Fitting an antibody to the helices and loops of a cytochrome c domain

The site posed a problem of mixed chemistry. Its helices carried positive, negative and nonpolar side chains close together, while a neighbouring glycine-rich loop offered mostly backbone. An antibody had to meet all of these with one surface, and any polar group it buried would give up water and need a new partner.

The target was a cytochrome c domain-containing protein from the FCB group of bacteria, possibly just one domain of it. The structures were predictions, and every statement about binding was inferred from them without any measurement.

The target sequence: MFVNLARNWFVVCLVALTTCGCTASPGRKVYIESGCARCHGGGLSGTQMGPPLKDLQQNWGKDQLLKFLKSPNGYKKQNERLQRIAARFRVPMPAFSMDDTSRGRLADYLLEQSK

The starting antibody Fv: VH: QVQLQESGPGLVKPSETLSLTCTVSGGSDIISYFDWGWIRQPPGKGLEWIGSIFLSGSTYYNPSLKSRVTISVDTSKNQFSLKMNSMTAADTAVYYCARLNSYSEDDEDTESSYFIAYWGQGTLVTVSS VL: QSALTQPPSVSGAPGQRVAISCTGSSAIRGGRLIVHWYQQLPRTAPKLLIYGSDERFSGVPDRFSGSQSGTSASLVITGLQPEDEADYFCQSYDDRLQANVFGTGTKVTVL

Residues are numbered sequentially along each chain, not by an antibody scheme, and antibody residues are marked heavy or light. Each design was built on the running best, initially the starting antibody, and compared with it.

The first swap was light p.Phe57Ser, in CDR-L2, where the ring lay against target Glu33. Computed binding went down. Serine only grazed the glutamate, and although heavy Arg99 gained a hydrogen bond to the Glu33 backbone, that apparently did not make up for the missing ring.

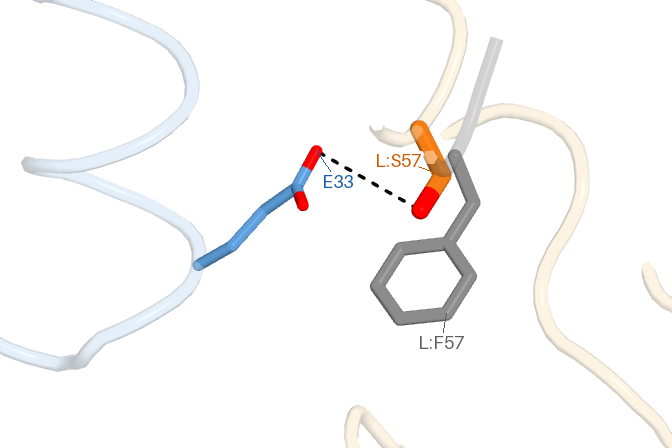
Light p.Phe57Ser beside target Glu33, with the old side chain gray, the new one orange and target residues blue. Here and below, any dashes link polar atoms that lie close in one sampled model; only those that persist from model to model count as bonds in the text.

Heavy p.Asp35Leu replaced a CDR-H1 aspartate that rested against target Arg38 and formed a salt bridge with it. The swap was predicted to impair binding. Leucine made no lasting contact, and heavy Leu55 lost target Met49, though heavy Phe54 settled against Arg38. A hydrocarbon side chain cannot balance an arginine's charge, which probably explains the loss.

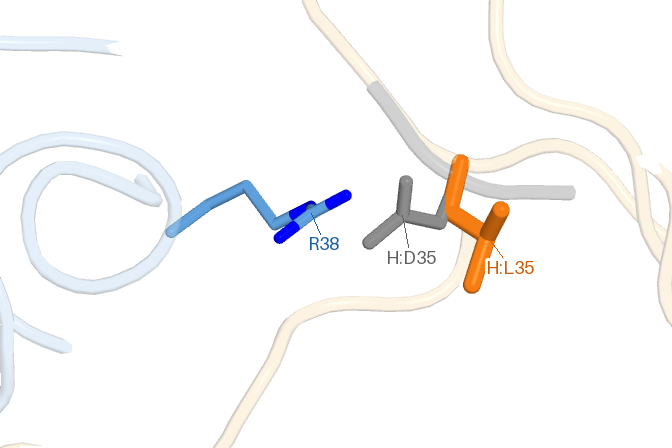
Heavy p.Asp35Leu, shown with target Arg38.

Light p.Phe57Leu exchanged the ring over target Glu33 for a branched nonpolar side chain. This was predicted to be harmful. Leucine still lay against Glu33, but the antibody shifted and heavy Glu111 lost its salt bridge to target Arg38. Nonpolar contact alone seemed insufficient, so the ring's shape may have mattered.

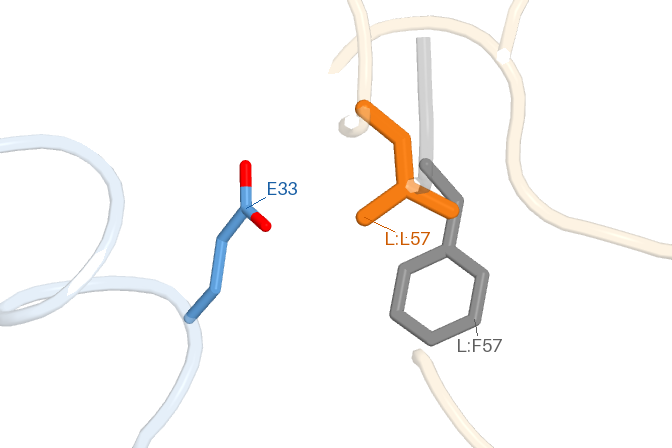
Light p.Phe57Leu, shown with target Glu33.

In CDR-H2, heavy p.Phe54Asn altered a residue that only brushed target Arg38. It was predicted to be tolerated, with no real gain, and was not kept. Asparagine made the same glancing contact, suggesting that little depended on this ring.

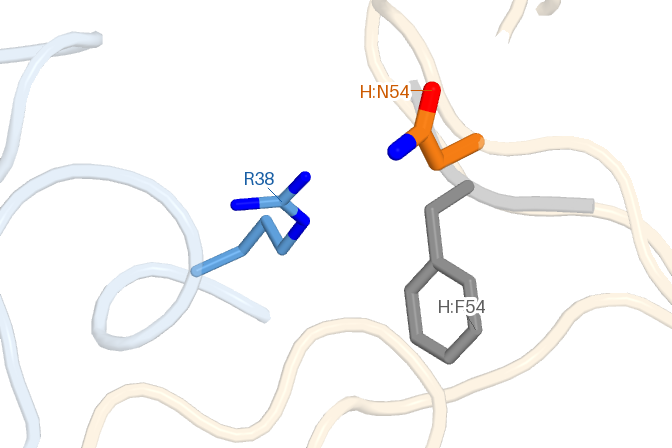
Heavy p.Phe54Asn near target Arg38.

Next came light p.Arg56Tyr, at a CDR-L2 residue whose backbone was hydrogen-bonded to target Lys29. The prediction was that it damaged binding. Tyrosine kept that same backbone bond, so the contacts did not explain the result.

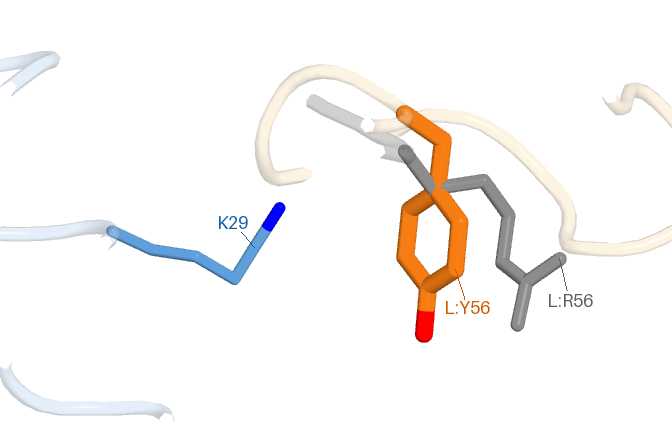
Light p.Arg56Tyr, shown with target Lys29.

Light p.Ser58Ile changed a CDR-L2 serine that hydrogen-bonded to target Glu33 through both backbone and side chain. Computed binding fell. Isoleucine lost these bonds and hardly reached the glutamate. It has no hydroxyl to offer a carboxylate, and its bulk may also have held the backbone away.

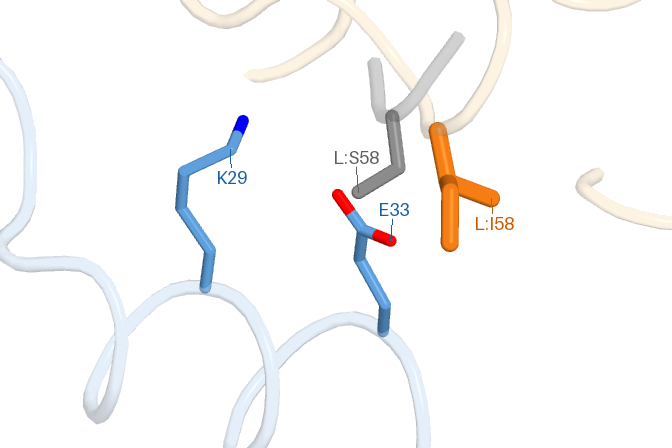
Light p.Ser58Ile with target Lys29 and Glu33.

The following design combined heavy p.Asp107Asn + light p.Tyr51His. The aspartate, in CDR-H3, had hydrogen-bonded to the backbone of target Gly42, Gly43 and Ser45 and to the Ser45 side chain. The framework tyrosine had lain against target Ile32 and Glu33, hydrogen-bonding to the latter. Together the swaps were predicted to be damaging. Asparagine had no stable contact, while histidine kept the hydrogen bond but lost the packing. A carboxylate may suit the loop's backbone amides better than a neutral side chain, but either swap could have been responsible.

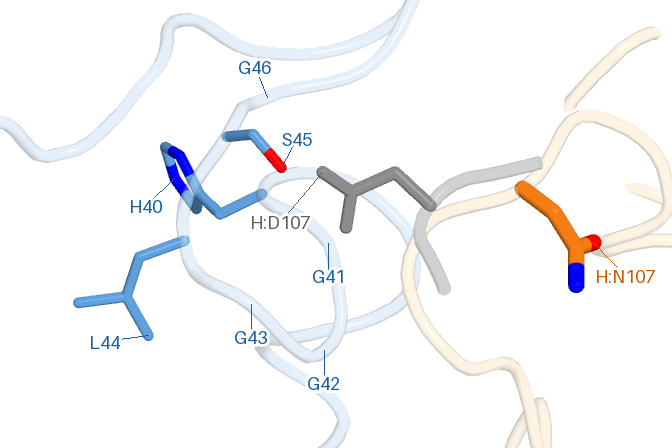
Heavy p.Asp107Asn beside the target loop from His40 to Gly46.

Heavy p.Phe115Pro replaced a CDR-H3 ring that sat against target Ile32. Computed binding dropped sharply. Proline made no consistent contact, and light Glu55 lost its packing against target Ala24. The swap probably uncovered a nonpolar patch, and proline's constrained backbone may have distorted the loop as well.

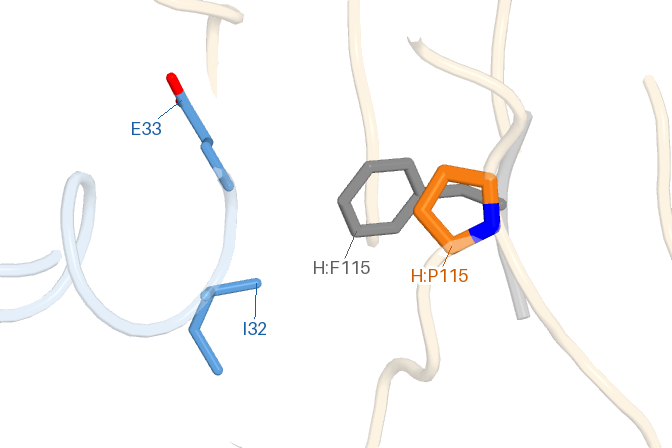
Heavy p.Phe115Pro with target Ile32 and Glu33.

In heavy p.Ser104Tyr + light p.Phe57His, the CDR-H3 serine had only skimmed target Arg28 and Gly42, and the phenylalanine had covered Glu33. The pair was predicted to impair binding. Tyrosine reached target Ala37 and Gly42, and histidine stayed against Glu33. Elsewhere, despite new backbone hydrogen bonds, heavy Asp35 lost its packing against Arg38, heavy Glu111 lost its salt bridge, and light Tyr51 left Ile32. The new contacts may have come at the expense of existing ones, though neither swap could be singled out.

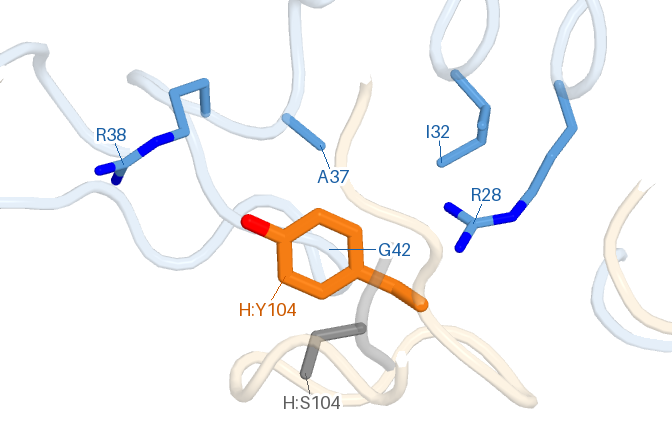
Heavy p.Ser104Tyr with target Arg28, Ile32, Ala37, Arg38 and Gly42.

Another design paired heavy p.Tyr103Asp + light p.Tyr51Leu. The heavy tyrosine, in CDR-H3, had just grazed target Ile32, while the light one engaged both Ile32 and Glu33. This was predicted to be severely harmful. The antibody moved, leaving the aspartate without a lasting partner and the leucine against target Phe10, and light Glu55 lost Thr23 and Ala24. Placing a charge near Ile32 and removing a hydrogen bond to Glu33 were both plausible causes.

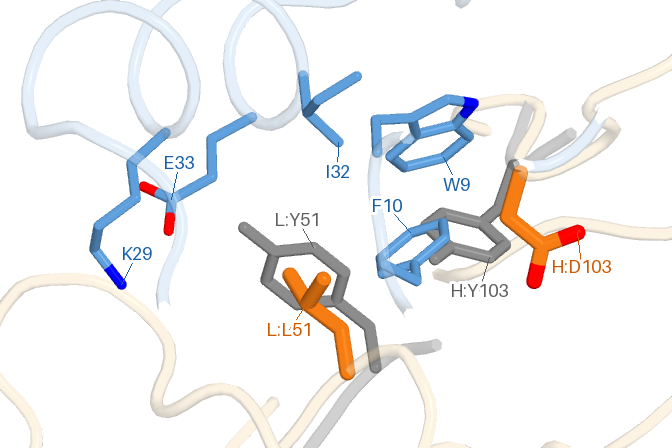
Light p.Tyr51Leu + heavy p.Tyr103Asp with target Trp9, Phe10, Lys29, Ile32 and Glu33.

Heavy p.Ser102Leu enlarged a CDR-H3 residue that touched target Arg38. The swap was predicted to be advantageous, and this design became the running best. Leucine lay against both Ala37 and Arg38, and heavy Tyr33 gained a hydrogen bond to the backbone of target Pro92. Covering alanine's methyl group and perhaps arginine's hydrocarbon stem seemed to outweigh the loss of the heavy Glu111 salt bridge.

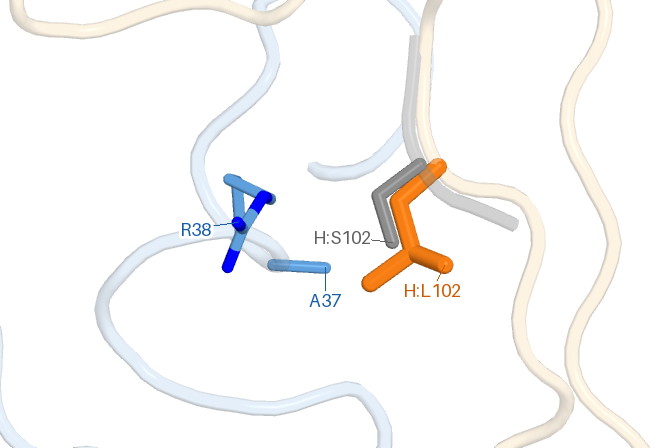
Heavy p.Ser102Leu with target Ala37 and Arg38.

On that background came heavy p.Phe115Trp + light p.Ser58Gly, altering the ring on target Ile32 and the serine bonded to Glu33. Computed binding went down. Tryptophan lay against Glu33 instead of Ile32, and glycine kept only the backbone bond. Heavy Asn101 and Ser104 also lost hydrogen bonds, to Glu33 and Arg28 respectively. An oversized ring, a missing hydroxyl or both could have been the cause.

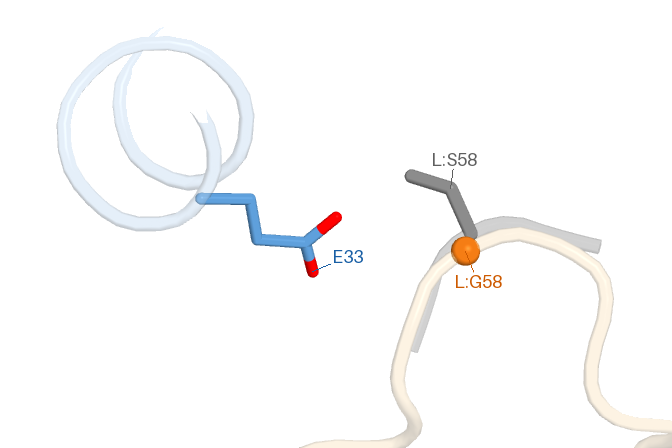
Light p.Ser58Gly, shown with target Glu33.

Heavy p.Leu102Phe + heavy p.Asp106Glu changed the leucine on target Ala37 and Arg38, along with a CDR-H3 aspartate that had by then formed a salt bridge with Arg28. The pair was predicted to improve binding, and both swaps were carried into the new running best. Phenylalanine covered the same residues as leucine. Glutamate kept the salt bridge and added hydrogen bonds to target Tyr109 and Gln113, plausibly through its longer reach. Heavy Glu108 gained a bond to target Ser45, while heavy Tyr33 lost its bond to Pro92. Neither swap was tested alone, so the credit belonged to the pair.

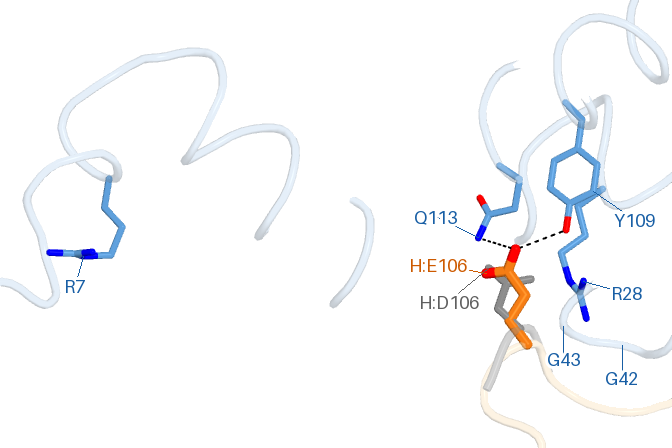
Heavy p.Asp106Glu with target residues including Arg28, Tyr109 and Gln113.

Heavy p.Asp35Tyr + heavy p.Glu108Asn replaced the aspartate paired with target Arg38 and a CDR-H3 glutamate that now hydrogen-bonded to Ser45 and the backbone of Gly42 and Gly43. The combination was predicted to be damaging. Tyrosine touched and hydrogen-bonded to Arg38 but could not form a salt bridge, and asparagine let go of the loop. Heavy Phe54 took over from Leu55 against Arg38 and Met49, and heavy Glu106 lost its bridge to Arg28. Removing negative charge probably hurt, though the separate costs were unknown.

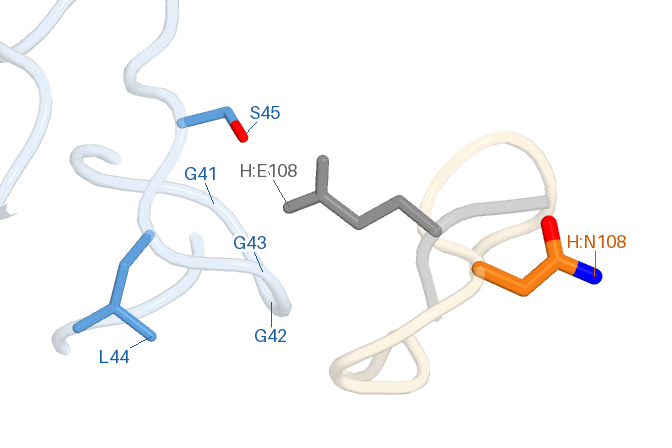
Heavy p.Glu108Asn beside the target loop from Gly41 to Ser45.

Heavy p.Tyr114Phe removed the hydroxyl from a CDR-H3 ring that made only faint contact with target Arg38. It was predicted to be harmless but no help, and was not kept. Phenylalanine settled against Arg38 while heavy Asp35 lost its packing there, so the changes may have cancelled.

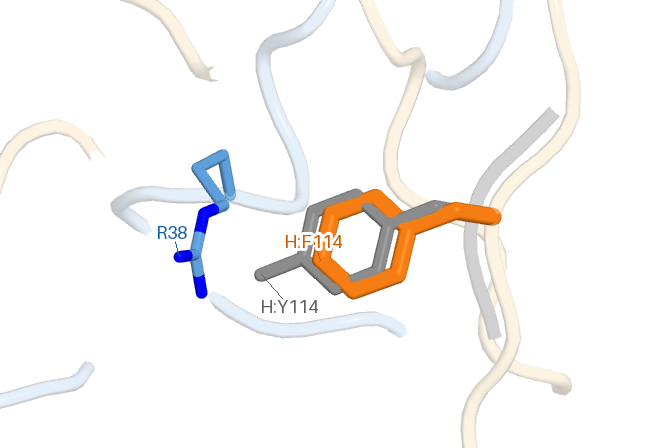
Heavy p.Tyr114Phe, shown with target Arg38.

The best design overall therefore differed from the start by heavy p.Ser102Phe + heavy p.Asp106Glu. Its predicted binding was far better, and its interface was modelled with confidence.

Its sequence: VH: QVQLQESGPGLVKPSETLSLTCTVSGGSDIISYFDWGWIRQPPGKGLEWIGSIFLSGSTYYNPSLKSRVTISVDTSKNQFSLKMNSMTAADTAVYYCARLNFYSEEDEDTESSYFIAYWGQGTLVTVSS VL: QSALTQPPSVSGAPGQRVAISCTGSSAIRGGRLIVHWYQQLPRTAPKLLIYGSDERFSGVPDRFSGSQSGTSASLVITGLQPEDEADYFCQSYDDRLQANVFGTGTKVTVL

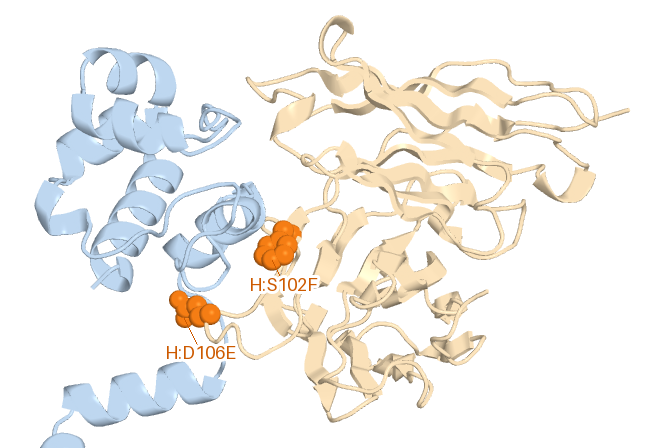
The whole final complex, with the target pale blue, the antibody pale orange and the side chains that differ from the start as orange spheres.

For this target, the predictions favored acidic side chains facing the arginines and the glycine-rich loop. That meant aspartate at heavy 35 for Arg38, glutamate at heavy 106 for Arg28, Tyr109 and Gln113, and a carboxylate against Gly42, Gly43 and Ser45, supplied first by heavy Asp107 and later by heavy Glu108. The evidence at 106, 107 and 108 came only from paired swaps.

They also favored a large nonpolar residue at heavy 102 over Ala37 and Arg38, and phenylalanine at heavy 115 against Ile32. Target Glu33 was best served by keeping light Tyr51, Phe57 and Ser58, which surrounded it with rings and hydroxyls. Heavy Tyr33 on the target's Val91, Pro92 and Pro94, heavy Leu55 on Arg38 and Met49, and light Glu55 on Thr23 and Ala24 also contributed contacts but were never varied.

Heavy 54 and 114 each tolerated the swap tried there. The predictions argued against neutralizing the interface carboxylates, putting proline at heavy 115, replacing light Arg56 with tyrosine, or stripping the rings and hydroxyls from around Glu33.